# Swaps along a helical minibinder against a DUF2624 protein

The starting design was a 69-residue minibinder with two helices, modelled against a DUF2624 domain-containing protein from Bacillaceae. Its second helix laid a long, mostly hydrophobic stretch against the target's helices, while its first added salt bridges and contacts alongside.

Target sequence, possibly one domain of the protein: MNPFLHQMINHKLNNLSAEELIAMASQYNIQITTSQAKQVIRILQQEKIDVADIQQRERLIRQIETVVGPQVAQTVKKMILSILRS

Starting design: MSEAERVRREIRELRREFREALREYRRGGGDSRKRILAYAILIIIYFFVMEALRAELRRLEEEEEEEEE

Structure prediction before any mutation:
């Protein structure tokens, strides 16, 4: 596993453009509007995400769980832990 | 089990779990801003994790090919 992977993920999450988000989502057959993407990008930029920050990560996972349920939240958590264990 | 086989299994398992999460998204219908944010985070993390795992698998497979010679 690349030891700088979490830094790459942090950078992408904090610097993603709406156009990039739309393109990435469409690779998985998820269509989001420009307006939706811009709203998401504003939130990501305000959060200043660091996946290695345990307290921020736990707070965000709980927020994800309340919105989309425990299965999706656990998938996100599992992927982040995979990044950090490499 | 070889390290390459372990990485192949991890890739398959994460892909399956990601597909299950996307199925849940599609069942939800019209979406709030928070729901789209949660799935955007999932997609971004999945993209980079899979790129990293595929790169590691390629290195491990190259090592196996060299050993077989």
């Amino acid at each position: 596993m690349n030891p700088f992977l979490h830094q790459m993920i942090n950078h992408k999450l904090n610097n993603l453009s709406a156009e990039e988000l739309i393109a990435m989502a469409s690779q998985y057959n998820i269509q989001i509007t420009t307006s939706q993407a811009k709203q998401v990008i504003r939130i990501l930029q305000q959060e200043k995400i660091d996946v290695a920050d345990i307290q921020q990560r736990e707070r965000l996972i709980r927020q994800i769980e309340t919105v989309v349920g425990p299965q999706v939240a656990q998938t996100v958590k599992k992927m982040i832990l995979s990044i950090l264990r490499s | 089990m070889s390290e390459a086989e372990r990485v192949r299994r991890e890739i398959r398992e994460l892909r399956r779990e990601f597909r299950e999460a996307l199925r849940e998204y599609r069942r939800g219908g019209g979406d709030s801003r928070k729901r789209i944010l949660a799935y955007a985070i999932l997609i971004i993390i999945y993209f980079f994790v899979m790129e990293a795992l595929r790169a590691e698998l390629r290195r491990l497979e190259e090592e196996e090919e060299e050993e077989e010679e």

All structures and binding outcomes here are computational predictions, not experimental measurements. Each step was compared with the baseline, the best design up to that point. Swapped residues always belong to the binder, and their contact partners to the target.

## The second helix and its flanks

The first step was Arg26Asn + Ile44Phe + Arg59Leu. Arg26 had hydrogen-bonded to the backbone of target Tyr28, Ile44 had rested against Leu13, Leu16 and Met24, and Arg59 had lacked a regular partner. The calculation strongly disfavored the set and could not place the binder with confidence. Crowding by the phenyl ring is one possible cause, though it was not tested alone.

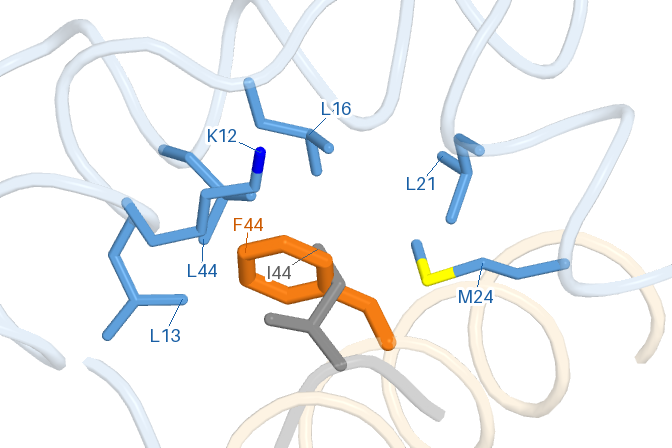
Ile44Phe with target Leu13, Leu16 and Met24; in the close-ups, old side chains are gray, new ones orange and target residues blue. Each close-up shows one of several predicted models, with close polar atoms joined by dashes; only those that persist from model to model count as bonds in the text.

Ile36Ala shortened a side chain lying against target Gln36 and Val40. It was predicted to be deleterious, and the binding pose again became uncertain. Alanine presumably gave up these contacts and offered nothing in exchange.

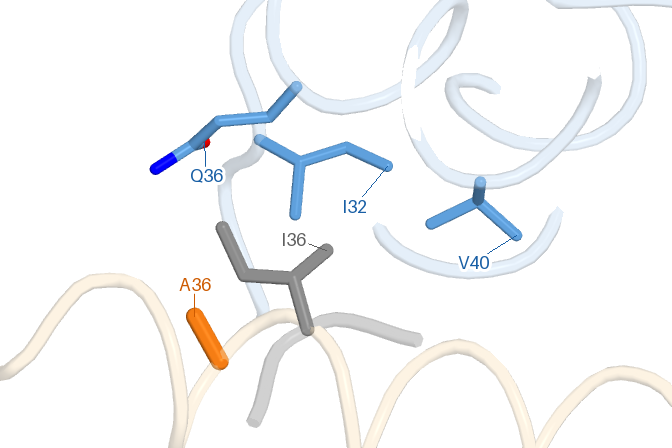
Ile36Ala with target Ile32, Gln36 and Val40.

Next came Glu10Lys + Glu17Ile + Phe47Arg. Glu10 had grazed target Ser82, Glu17 had formed a salt bridge with Lys78, and Phe47 had leaned on Met24. The result was a large predicted gain and became the baseline. Lys10 hydrogen-bonded to the backbone of Arg85, and Ile17 lay against Lys78 without the salt bridge. Arg47 contacted Met24 and Tyr28 and hydrogen-bonded to Gln27. Long basic side chains can cover nonpolar surface while reaching polar groups, which may have helped, but the three swaps share the credit.

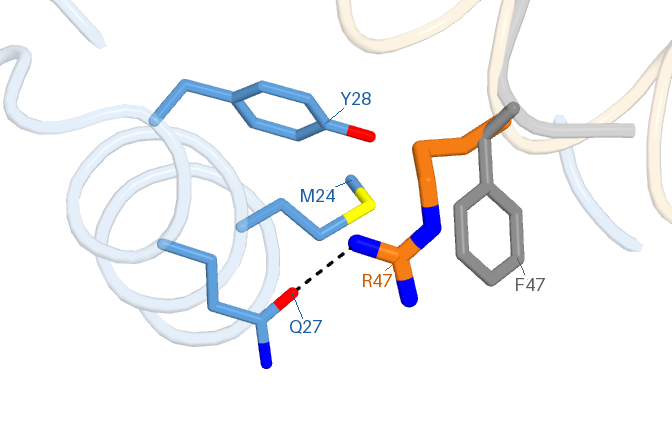
Phe47Arg with target Met24, Gln27 and Tyr28.

## Around target Tyr28 and Lys12

In Phe18Trp + Arg47Tyr + Glu51Arg, the outgoing Phe18 had touched target Tyr28, Arg47 had engaged Met24, Gln27 and Tyr28, and Glu51 had formed a salt bridge with Lys12. This step was disfavored by the calculation. Trp18 reached Met79 as well as Tyr28, but Tyr47 kept only Met24 and Arg51 found no lasting partner. The lost polar contacts, and a positive charge near Lys12, probably outweighed the added surface.

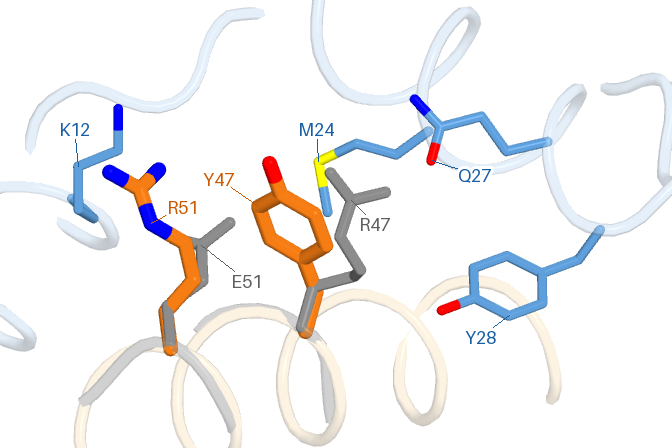
Arg47Tyr + Glu51Arg with target Lys12, Met24, Gln27 and Tyr28.

Leu22Tyr + Arg26Lys + Glu51Gln altered a faint contact with target Tyr28, a hydrogen bond to its backbone and the Lys12 salt bridge, respectively. The combination was predicted to be neutral and was not retained. Tyr22 took over the backbone bond that Lys26 dropped, and Gln51 hydrogen-bonded to Lys12, so similar interactions seem to have replaced those lost.

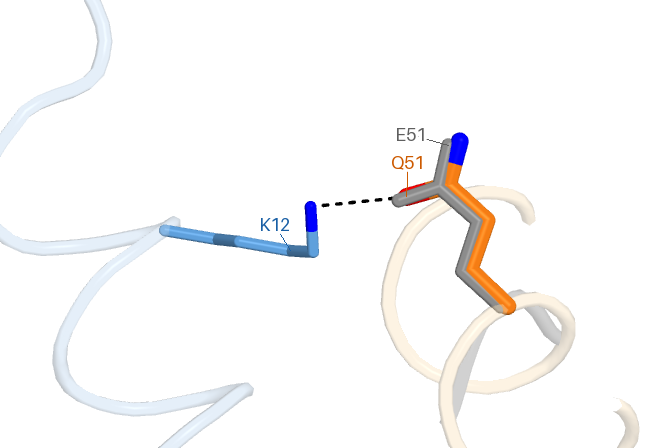
Glu51Gln with target Lys12.

Arg6His + Ala38Ser + Ile43Asp followed. Arg6 had brushed target Ser86, Ala38 had sat against Val68 and Val72, and Ile43 against Met24, Ala25 and Tyr28. A large predicted loss resulted, with no reliable pose. Burying aspartate against a nonpolar patch is costly and is the likeliest cause, although the serine may have contributed.

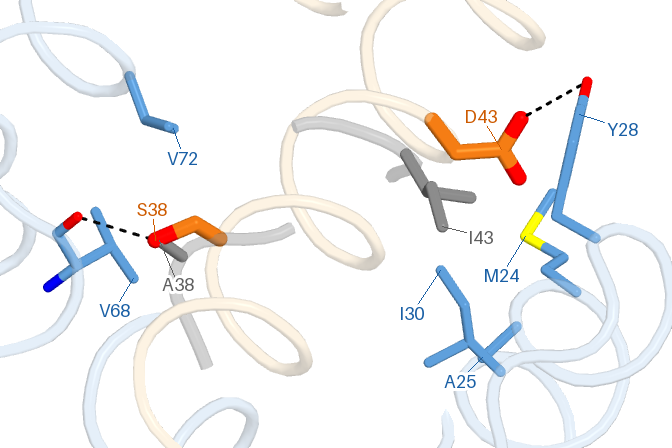
Ile43Asp + Ala38Ser with target Met24, Tyr28, Val68 and Val72.

Glu51Arg + Ala52Phe + Ala55Arg replaced the salt-bridge partner of target Lys12, an alanine against Ile9 and another just within reach of Met8. The calculation strongly disfavored it. The binder shifted, Phe52 met Asn2 and Leu5, and neither arginine held a contact. Elsewhere, binder Lys10 lost its backbone bond. The ring may have been too large for the space beside Ile9, with charge repulsion from Lys12 adding to the cost.

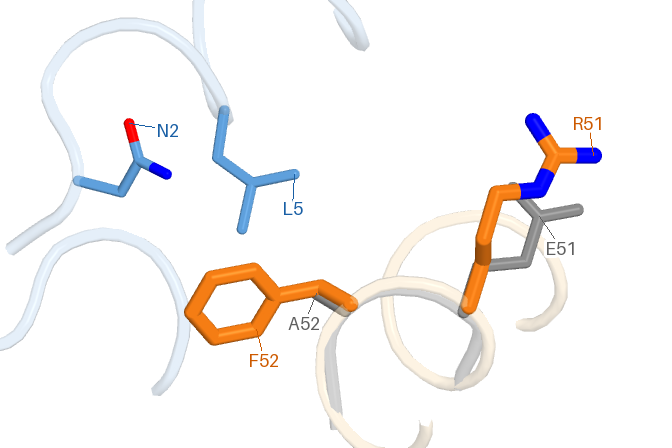
Ala52Phe + Glu51Arg with target Asn2 and Leu5, the old binder overlaid on the new pose.

## The central face and the ends of the helices

Before Arg6Lys + Ile44Leu + Val49Leu, Arg6 had only skimmed target Ser86, Ile44 had touched Leu16, Leu21 and the target's own Leu44, and Val49 had reached Ile83. The step was predicted to be beneficial and was carried forward. Lys6 had no persistent contact, and binder Leu44 kept Leu16 and target Leu44. Leu49 now spanned Ile9, Met79, Ile80 and Ile83, while binder Lys10 also engaged Ile83. Better filling of this hydrophobic pocket is the most plausible explanation.

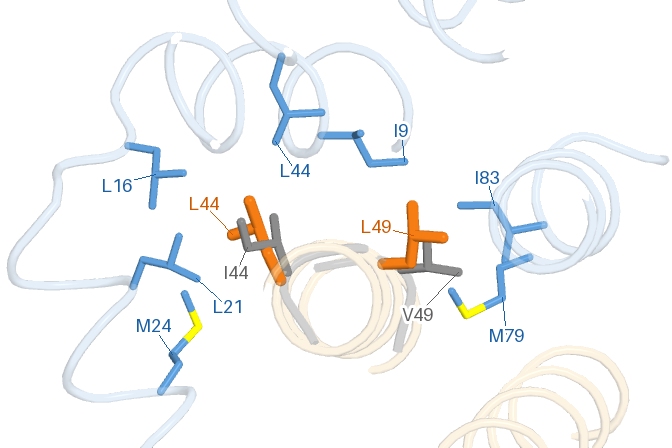
Ile44Leu + Val49Leu with target Ile9, Leu16, Leu44, Met79 and Ile83.

Tyr25Gly removed a ring that had no consistent target contact in this baseline. It was predicted to be neutral and was set aside. Glycine made no contact either, suggesting that the interface depended little on this side chain.

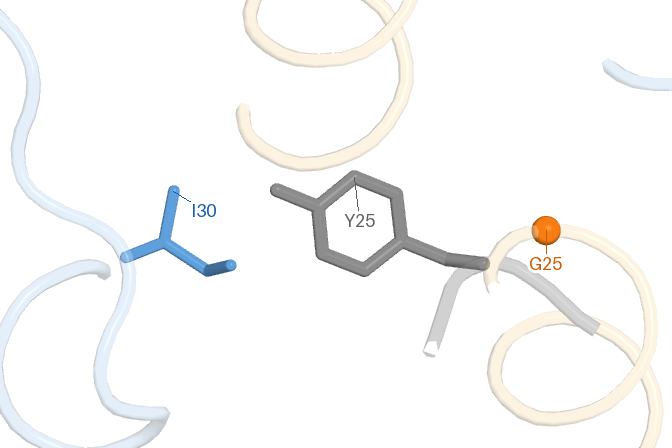
Tyr25Gly with target Ile30.

Ile36Asn put an amide where isoleucine had by now come to rest on target Ile32. The calculation favored it, and it entered the baseline. Asn36 lay against Ile30 and hydrogen-bonded to the backbone of Gln31, while binder Leu37 took up Ile32. Loops often expose backbone groups, and asparagine could apparently use one that neither isoleucine nor alanine could bond to through its side chain.

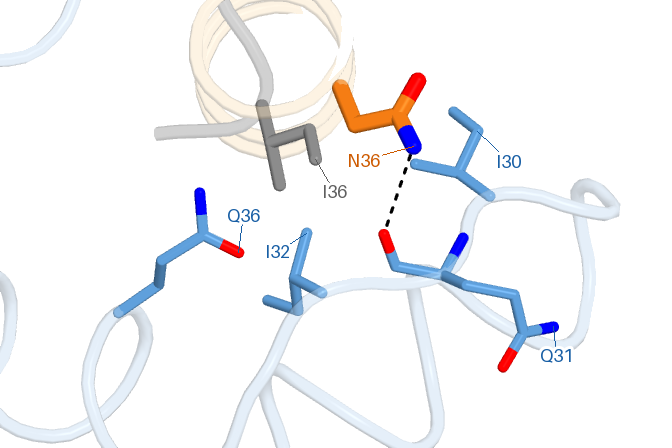
Ile36Asn with target Ile30, Gln31 and Ile32.

## Between target Ile9 and Ile83

Phe48Ile exchanged the ring lying on target Lys12 and Leu13 for a branched side chain. No appreciable change was predicted, and phenylalanine stayed. Ile48 kept both partners and added Ile9, so an aromatic ring seemed unnecessary.

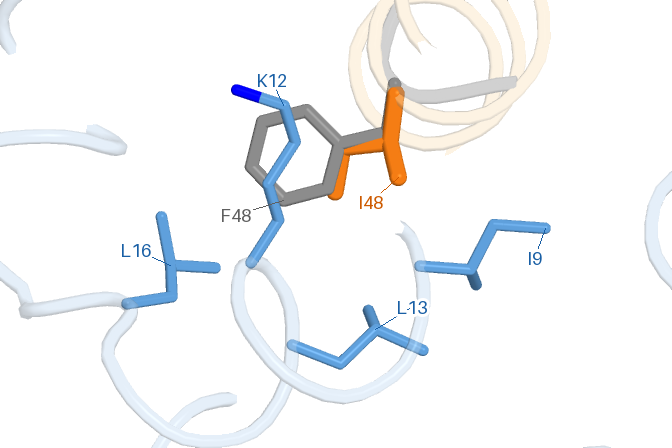
Phe48Ile with target Ile9, Lys12 and Leu13.

Ile43Leu + Leu49Val + Glu51His involved the residues facing target Met24 and Tyr28, the pocket around Ile80, and Lys12, in that order. It gave a large predicted loss. Leu43 kept its partners, but Val49 scarcely reached the pocket walls and His51 touched Lys12 without a salt bridge. Binder Lys10 also let go of Ile83. An underfilled pocket was probably part of the cause.

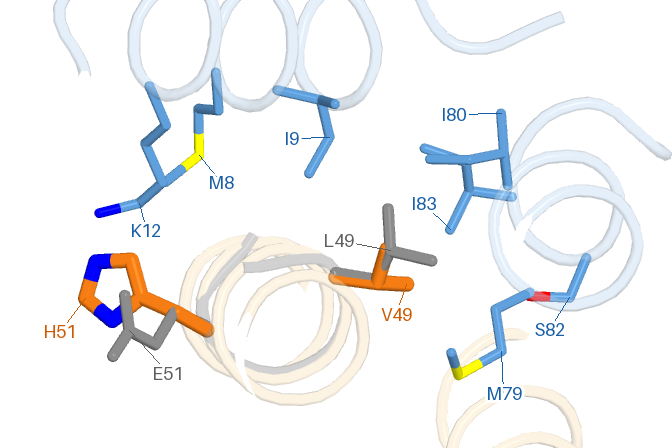
Leu49Val + Glu51His with target Ile9, Lys12, Met79, Ile80 and Ile83.

The next step was Lys10Arg + Tyr39Phe + Ala52Gly. Lys10 had bonded to the backbone of target Ile83 and Arg85, Tyr39 had rested on Ile30, and Ala52 on Met8 and Ile9. It was predicted to be deleterious. Phe39 preserved its contact, whereas Arg10 lost the hydrogen bonds and Gly52 made only glancing contacts. Either loss could account for the result, and positive charge alone did not seem to reproduce the lysine's fit.

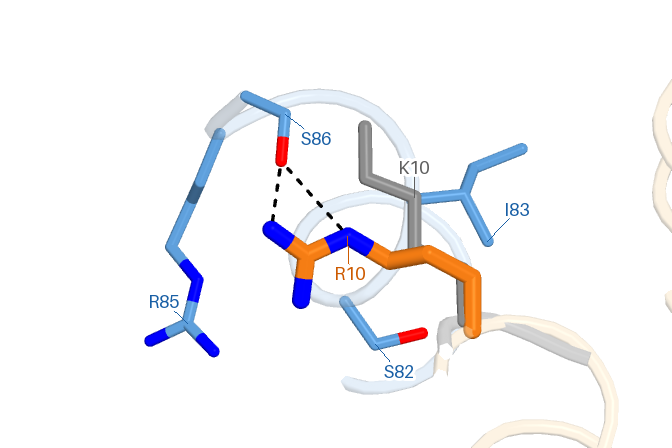
Lys10Arg with target Ser82, Ile83, Arg85 and Ser86.

Lys10Met + Leu44Ala + Leu49Ile changed the same lysine, the leucine against target Leu16, Leu21 and Met24, and the leucine in the Ile80 pocket. This set was strongly disfavored by the calculation. Met10 touched Ile83 and Ser86 without hydrogen bonding, Ala44 kept only Met24, and Ile49 lost Ile83. Weakened contact around Ile83 may have mattered most, although no swap was isolated.

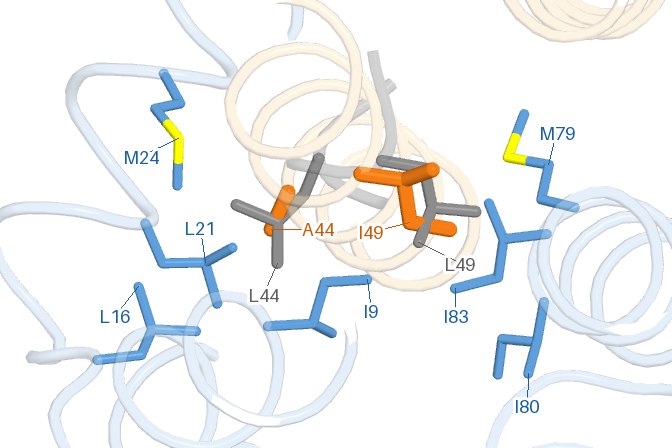
Leu49Ile + Leu44Ala with target Ile9, Leu16, Met24, Met79 and Ile83.

Leu49Gln, made alone, placed a polar side chain of similar size among target Ile9, Met79, Ile80 and Ile83. The predicted loss was large. Gln49 retained only Ile83, probably because the nonpolar pocket could not satisfy an amide. Together with the valine and isoleucine variants, this suggested a need for both leucine's shape and its hydrophobicity.

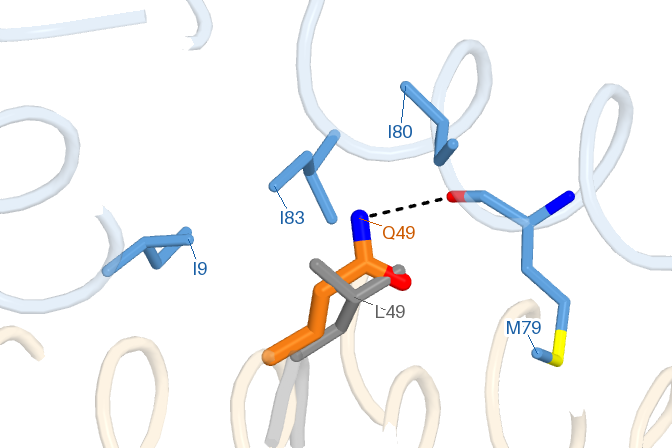
Leu49Gln with target Ile9, Met79, Ile80 and Ile83.

## Along the middle of the second helix

Ala38Gly deleted the methyl group touching target Val68 and Val72. The calculation was indifferent, and the baseline stood. Gly38 was only marginally in contact, but binder Leu37 picked up Val68, perhaps in compensation.

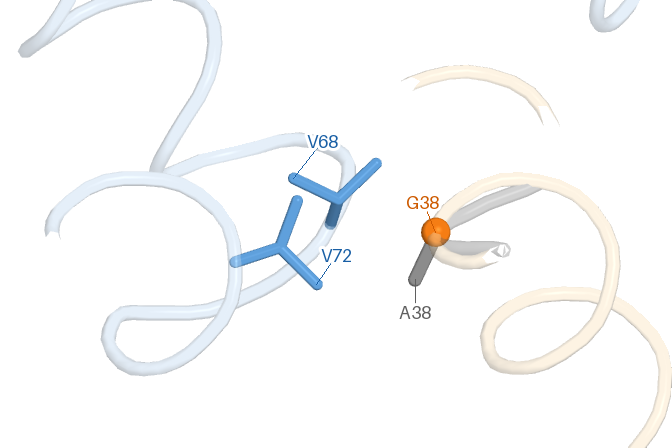
Ala38Gly with target Val68 and Val72.

Ile45Val trimmed the side chain against target Val76 and Met79. This was predicted to be neutral and was not adopted. Valine kept both contacts, so the extra carbon apparently contributed little.

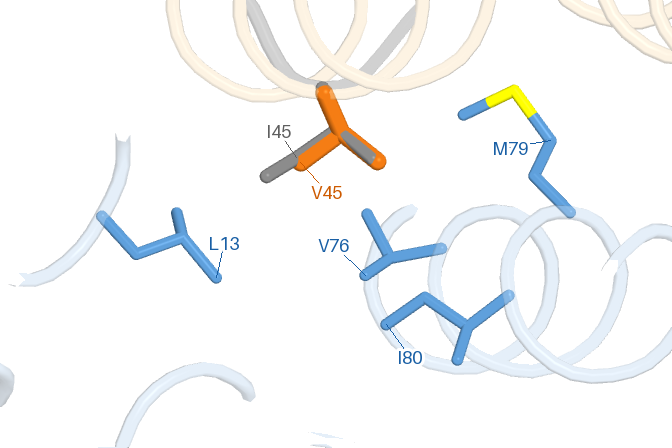
Ile45Val with target Val76 and Met79.

Phe48Gln brought a polar residue to the site on target Lys12 and Leu13. Neither gain nor loss was predicted, and the baseline was kept. Gln48 lay against Lys12 and Leu16. With isoleucine also tolerated, this site was probably more exposed than the neighbouring pocket.

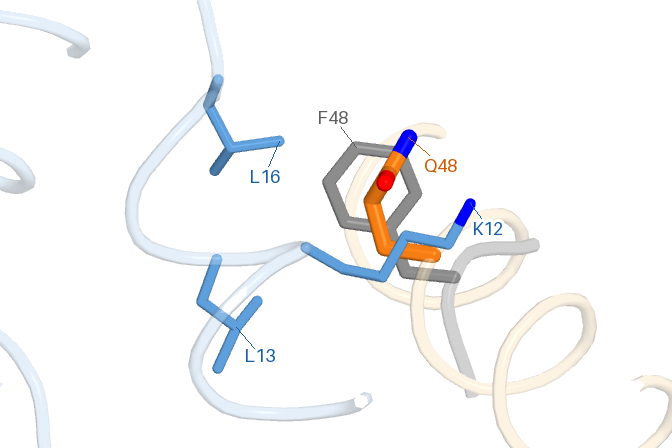
Phe48Gln with target Lys12, Leu13 and Leu16.

In Arg33Pro + Ala38Gly + Leu44Ala, Arg33 had bonded through its backbone to target Gln36, Ala38 had touched Val68 and Val72, and Leu44 had covered Leu16, Leu21 and Met24. The step was predicted to be neutral, leaving the baseline in place. Pro33 preserved the backbone bond, Gly38 grazed the valines and Ala44 kept only Met24. Tolerance of Ala44 here suggested that the earlier loss with Lys10Met + Leu44Ala + Leu49Ile came mainly from positions 10 and 49.

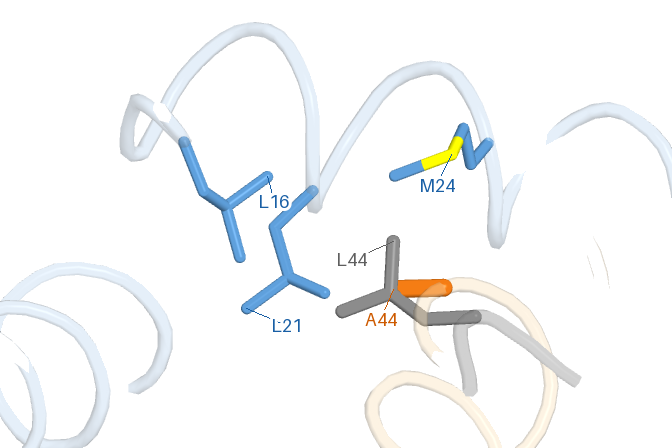
Leu44Ala with target Leu16, Leu21 and Met24.

## The final complex

The best design overall carried Arg6Lys + Glu10Lys + Glu17Ile + Ile36Asn + Ile44Leu + Phe47Arg + Val49Leu. It was strongly favored over the start by the calculation, and its interface was modelled with confidence.

Final design: MSEAEKVRRKIRELRRIFREALREYRRGGGDSRKRNLAYAILILIYRFLMEALRAELRRLEEEEEEEEE

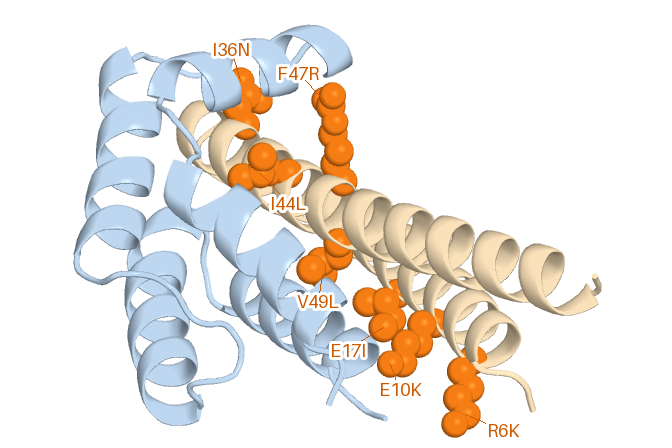
The final complex, with the target pale blue, the binder pale orange and side chains that differ from the start as orange spheres.

## What the target wants from a binder

The predictions favored a hydrophobic helix edged with well-placed hydrogen bonds. Single swaps gave the clearest evidence for two binder positions: leucine at 49, filling the pocket of target Ile9, Met79, Ile80 and Ile83, and asparagine at 36, bonding to the backbone of target Gln31.

Combined swaps, with less certainty, favored Lys10 against the backbone of target Ile83 and Arg85, and Arg47 across Met24 and toward Gln27. They also pointed to a nonpolar residue at 43, alanine at 52, and glutamate or glutamine at 51 facing target Lys12. Binder Leu37 and Ile41 made broad hydrophobic contacts but were never varied. Positions 25, 38, 44 and 45 accepted smaller residues, and 48 accepted a polar one, without predicted gain.

The calculations argued against glutamine at 49 and alanine at 36. Valine or isoleucine at 49, aspartate at 43, arginine at 51 and phenylalanine at 44 or 52 also appeared best avoided, although those readings rested on combined swaps.